Substitutions in a minibinder against NADH-quinone oxidoreductase subunit C

The starting design was an 82-residue minibinder that laid two helices and their connecting loop against NADH-quinone oxidoreductase subunit C from Mesoaciditogaceae. All structures here were predicted, and every change in binding was a computed judgment rather than a measurement.

Target sequence: MADILDEIKSMDLKASRLGEWEFEVFTPKDRLASTLSYLKSKGFKAFMGLSCVDWIAEGNFELVYILQSYDLGLEAIVKTKIPRQRPVIESMGPLWKLCEVYEREMHEFFGIEFTGNPNLKPFFLENWLDIPPLRKDFDTLAFSEELFEFKEDETHGIESPKRIE

Starting design: SKEEEIARLEREIAELQDFYRQVQSKDPRKPDIYELLKNIPPSLPPPPKRFSSGYRLLFRIQQELRRKMVELFQLKIELARQ

Here is the predicted structure of the unmutated complex.
């Protein structure tokens, strides 16, 4: 682990140990592909998942790529931030085809665009009428009202209607 | 009945989605998730002791959401065929 952390830091990226067999790496989005490719070349061949943290106070989404090396017994947590206003990032499908499935989920749940992913069609929304997003600024009432009009127009559900009681 | 199972799955999915939003409202790297661990929805398997970070919890919630959404979709198809 120490050798991998030292090499990552020499690439001018932040990295730190999280535990005995876990470490994290922070990378700008335009260096994400090279960072993941490097870790894959070092034996992190198992893509375990992709999650998103909504840093609404910062105005950022943080994508969290989880990689494992069975031979090294290590887990790498690779993180990158993207603006919530224009949440666009390159697909990592060229590195792991399975990543496209998780990118589709992040697209459905957070509205993130993954350029180069051919399968960004909603899976659950296509088959379900009212799966709410996982964003922290989600207004359940506004979402419900937009959903009733959703089928006829492509609209963005970012209005905050007042409810009269 | 299938309608009762659908309703249960919809409640469990909503609980997991709400839990996901709660977990991401805390710093997932910090022990602040201890309060959230007291209120883990019953539909979520207990986390492995080896990985106790908030990142692992978020991913586990995603896995269970996917599993339940697939099951719910299959039930709705079966009901529609009746």

The binder's first helix touched the target around P133, L134 and K136, while its second crossed the target's strands and reached target E105, F109 and F124. Below, residues belong to the binder unless assigned to the target. Each mutant was compared with the baseline, the best design up to that point.

For R50→E with Y55→Q, the prediction was weakened binding. Loop residue R50 had only grazed the target, whereas Y55, in the second helix, had packed against target V64, I77 and K79 and hydrogen-bonded to that lysine. The mutant could not be placed reliably, so its contacts offered no explanation.

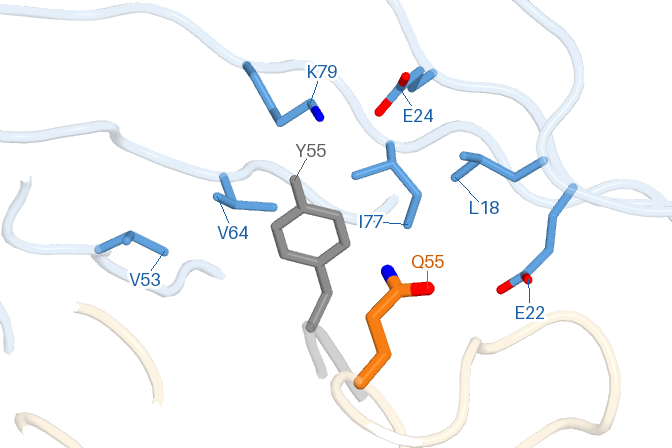
Y55→Q overlaid on the earlier pose near target V64, I77 and K79, with the old side chain gray, the new one orange and target residues blue. Each close-up shows one of several predicted models, with close polar atoms joined by dashes; the text follows the consensus of the predictions, so the two can differ.

Y55→F with Q62→Y pushed predicted binding downward. Q62, in the second helix, had hydrogen-bonded to target S51 and the backbone of target L50. Losing the hydroxyl at 55 or crowding position 62 might have hurt, but again no dependable pose emerged.

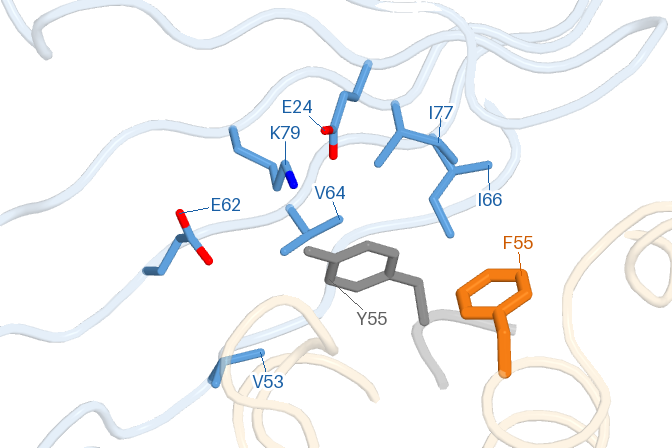
Y55→F overlaid on the earlier pose near target V64, I77 and K79.

The model's output for Q17→L with D18→E was improved binding. In the first helix, Q17 had packed only on target L134, while leucine also reached target P133, T140 and F143, a largely nonpolar patch that plausibly suited it better. Neither acid at 18 made steady contact, though the substitutions were not separated. Both entered the baseline.

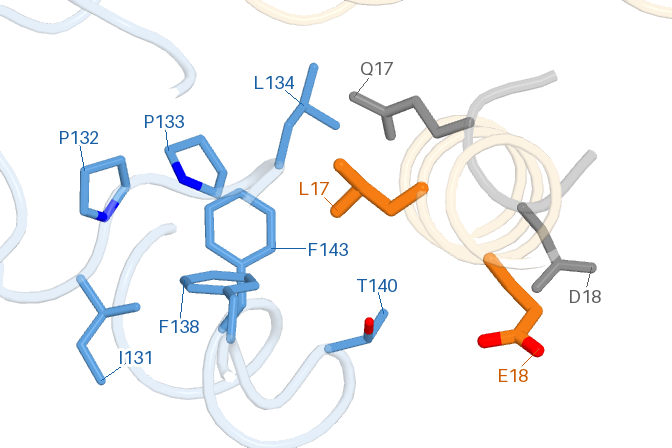
Q17→L and D18→E near target P133, L134, T140 and F143.

Introduced together, E10→Q and M69→F greatly improved predicted binding. In the second helix, M69 had touched target F109, F124 and F143. Phenylalanine kept these and added target L125, W128 and P133, apparently filling an aromatic pocket more completely. Position 10, in the first helix, traded target F148 for target F143 and a hydrogen bond to the backbone of target E146. Nearby I6, I13 and A14 also gained contacts. Either substitution could have contributed, and both were kept.

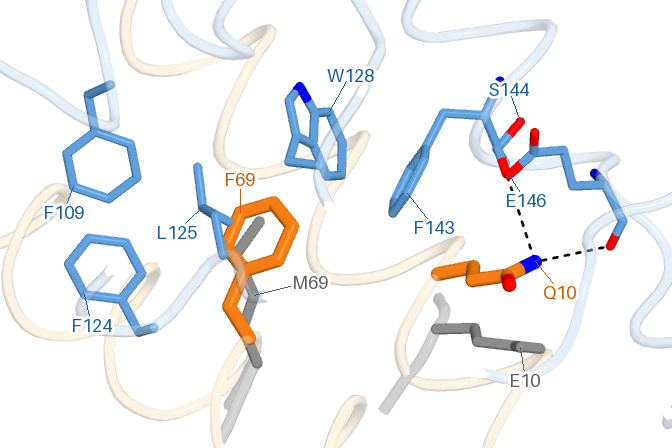
M69→F and E10→Q with target F109, F124, W128, F143 and E146.

With L79→I, what we saw was roughly steady predicted binding. Leucine, near the end of the second helix, had packed on target F148, while isoleucine made no lasting contact. That peripheral contact seemed dispensable, and the baseline stood.

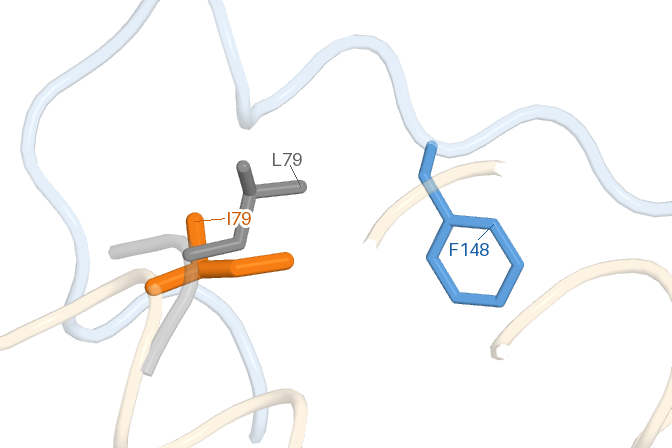
L79→I beside target F148.

For P28→L, the computed call was improved binding. The loop proline had made no steady contact, and leucine merely brushed target V53, too little to explain the gain. L28 joined the baseline.

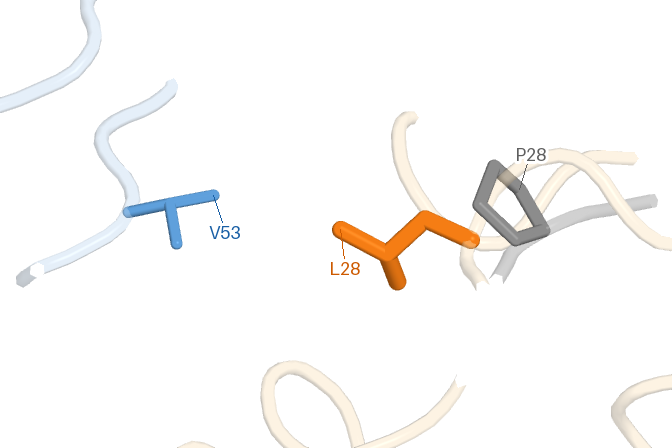
P28→L beside target V53.

F59→H with Q63→R barely moved predicted binding. In the second helix, histidine kept phenylalanine's packing on target G49 and Y102, but hydrogen-bonded to the backbone of target L50 instead of to target S51. Position 63, previously unengaged, gained a salt bridge to target E105, while L58 and Q62 lost contact with target S51. Gains and losses may have cancelled, and neither substitution was kept.

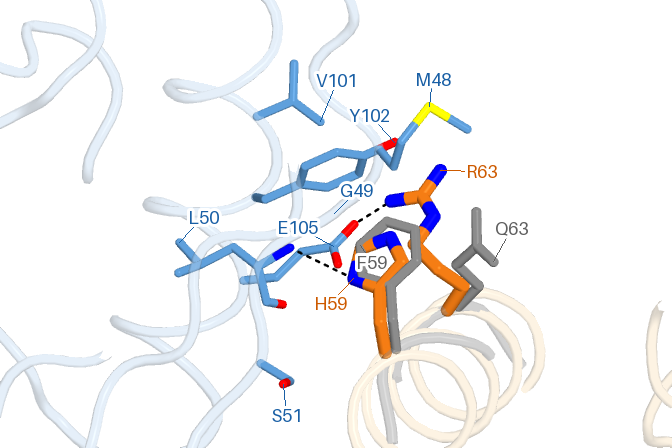
F59→H and Q63→R near target G49, L50, Y102 and E105.

The model reported impaired binding for R50→M with Y55→F. R50 had by now packed on target W21, a contact methionine lacked. Phenylalanine preserved the packing at 55 but, without a hydroxyl, lost the hydrogen bond to target K79. That suggested a role for the hydroxyl, although position 55 was never changed alone. The baseline stayed.

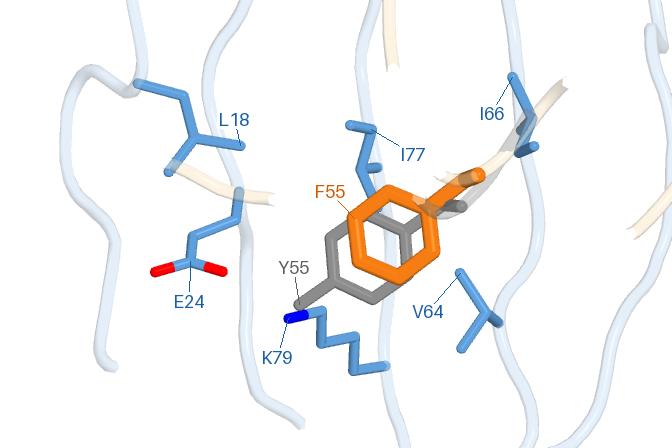
Y55→F against target V64, I77 and K79.

When introduced into the loop, R29→S and L36→I impaired predicted binding and were dropped. R29 had packed on target L18 and formed a salt bridge with target E24, whereas short, neutral serine hardly reached either. Position 36 made no steady contact before or after, so the missing charge pair was the likelier cause.

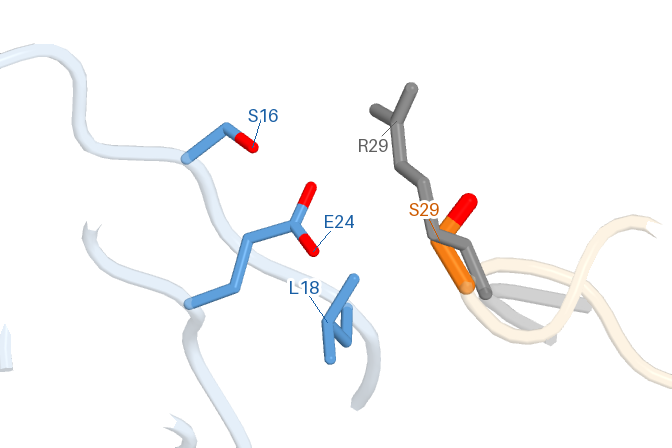
R29→S near target L18 and E24.

With R21→Q and L28→F, we saw looser predicted binding, and the baseline held. From the first helix, R21 had hydrogen-bonded to the backbone of target R135, K136 and F138, a job suited to arginine's long reach and multiple donors. Glutamine kept only the packing on target K136. Phenylalanine at 28 also lost leucine's faint touch on target V53, so the cause remained uncertain.

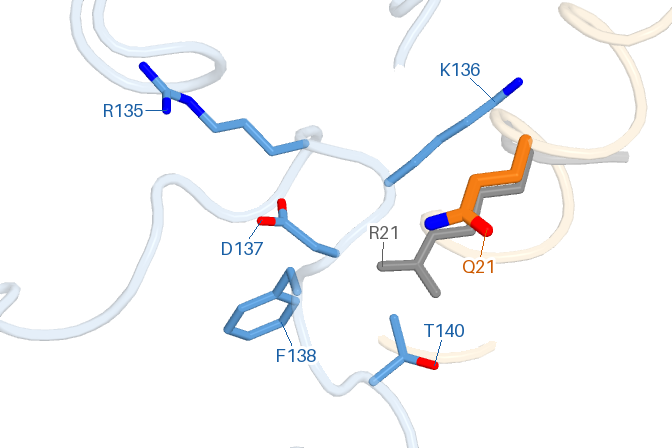
R21→Q beside target R135, K136 and F138.

For Q62→K alone, the computed call was weakened binding. Lysine retained the hydrogen bonds to target L50 and S51, added a salt bridge to target E105 and reached target F109 and L134. However, packing on target S51 disappeared, and R50, R56 and F59 lost contacts. Burying a charge among nonpolar residues may have cost more than the salt bridge returned. Glutamine stayed.

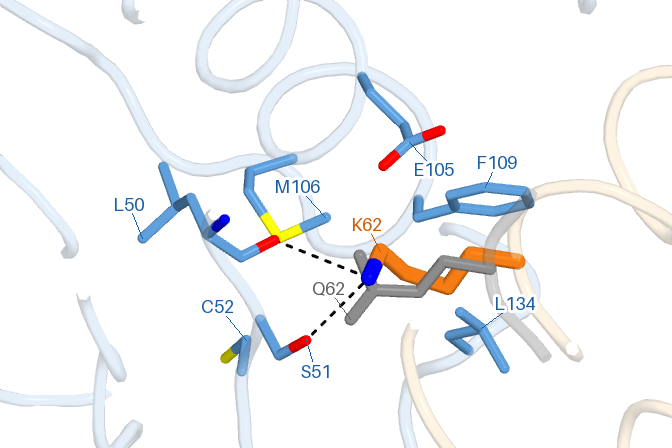
Q62→K among target L50, S51, E105, M106 and F109.

I13→L with R29→H pushed predicted binding downward and was not kept. Either side chain at 13, in the first helix, packed on target F143. Histidine at 29 still touched target L18 but lost the salt bridge to target E24. As with serine, the result pointed toward a need for a long, positive side chain there.

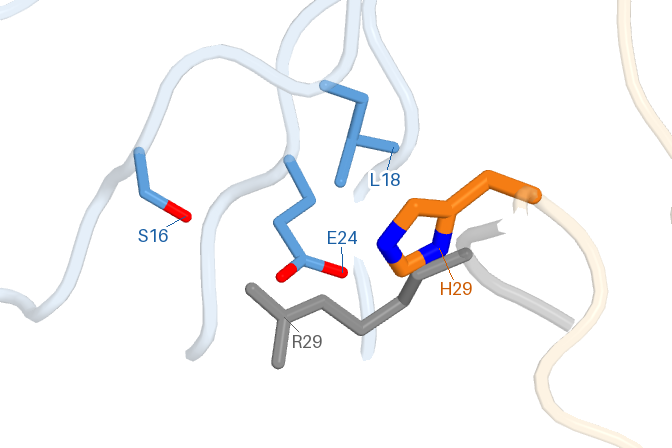
R29→H near target L18 and E24.

The model's output for R11→Q with F69→M was impaired binding, leaving the baseline intact. R11, in the first helix, had only skimmed target S144, and glutamine made no steady contact. Methionine at 69 gave up target W128, P133 and F143, while Q10 and A14 also lost contacts. This supported the value of the aromatic ring without isolating it.

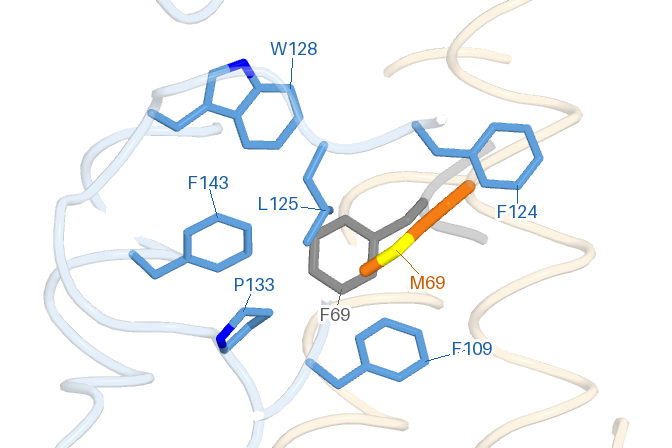
F69→M among target F109, F124, L125, W128, P133 and F143.

Introduced together, R11→H and Q62→L impaired predicted binding and were set aside. Histidine gained packing on target S144. Leucine packed on target S51, M106 and F109 but could not make glutamine's hydrogen bonds. Taken with the tyrosine and lysine mutants, this suggested that position 62 preferred a neutral, polar side chain of modest size.

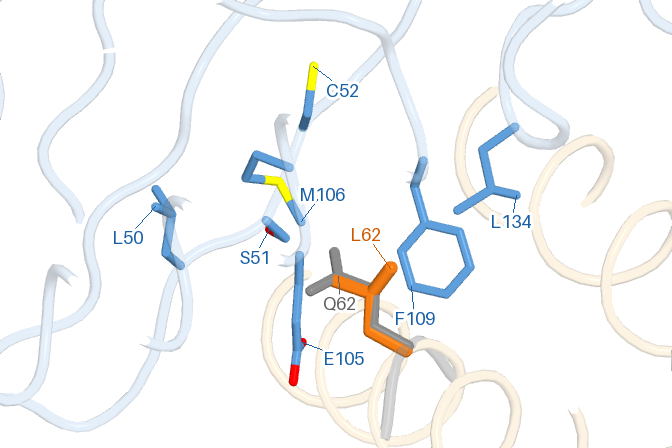
Q62→L among target L50, S51, M106 and F109.

With A14→G and S53→V, we saw looser predicted binding, and neither was kept. Alanine had packed on target T140 and S144, which glycine only grazed, and glycine also tends to destabilize helices. In the loop, valine lost serine's slight contact with target E22. Either change could have mattered.

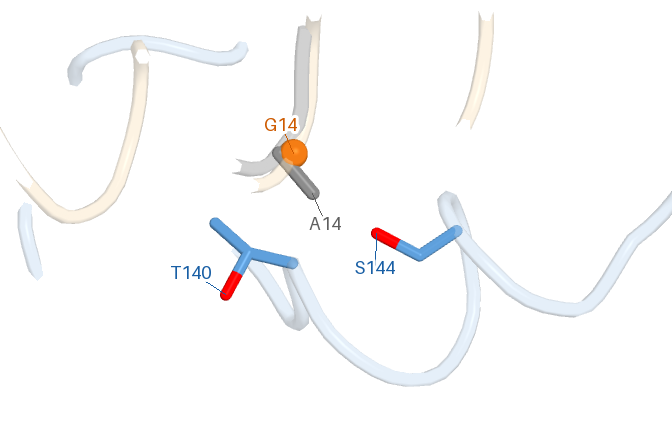
A14→G beside target T140 and S144.

The best design overall carried E10→Q, Q17→L, D18→E, P28→L and M69→F. Its interface was confidently modelled, with E18 now hydrogen-bonding to target T140, and its predicted binding was far better than that of the start.

Final design: SKEEEIARLQREIAELLEFYRQVQSKDLRKPDIYELLKNIPPSLPPPPKRFSSGYRLLFRIQQELRRKFVELFQLKIELARQ

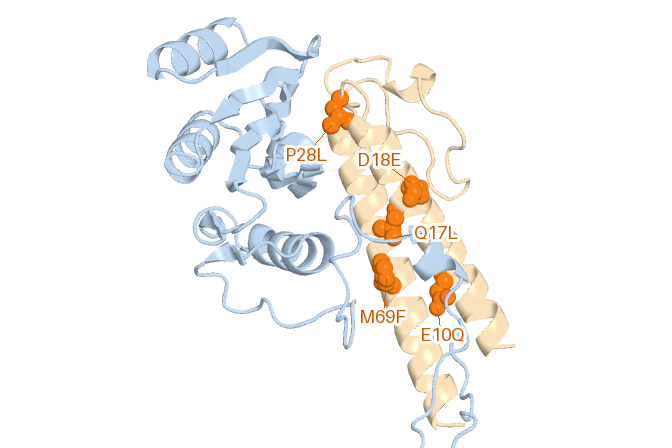
The whole final complex, with the target pale blue, the binder pale orange and side chains that differ from the start as orange spheres.

For this target, the predictions favored nonpolar packing surrounded by well-placed polar contacts. That meant an aromatic ring at 69 in the pocket of target F109, F124 and W128, leucine at 17 against target P133 and L134, and alanine at 14. Leucine at 28 helped for unclear reasons. Among polar residues, they favored glutamine at 10 and arginine at 21 for the target's backbone, arginine at 29 for target E24, tyrosine at 55 for target K79, and glutamine at 62 for target L50 and S51. R56 and R66 paired with target E75 and E105 but were never varied.

The predictions argued against removing those hydrogen bonds and charge pairs, placing glycine at 14, or putting a charged, bulky or purely nonpolar residue at 62. Extra salt bridges to target E105 brought no predicted gain. Because most substitutions came in pairs, many of these preferences remained inferences.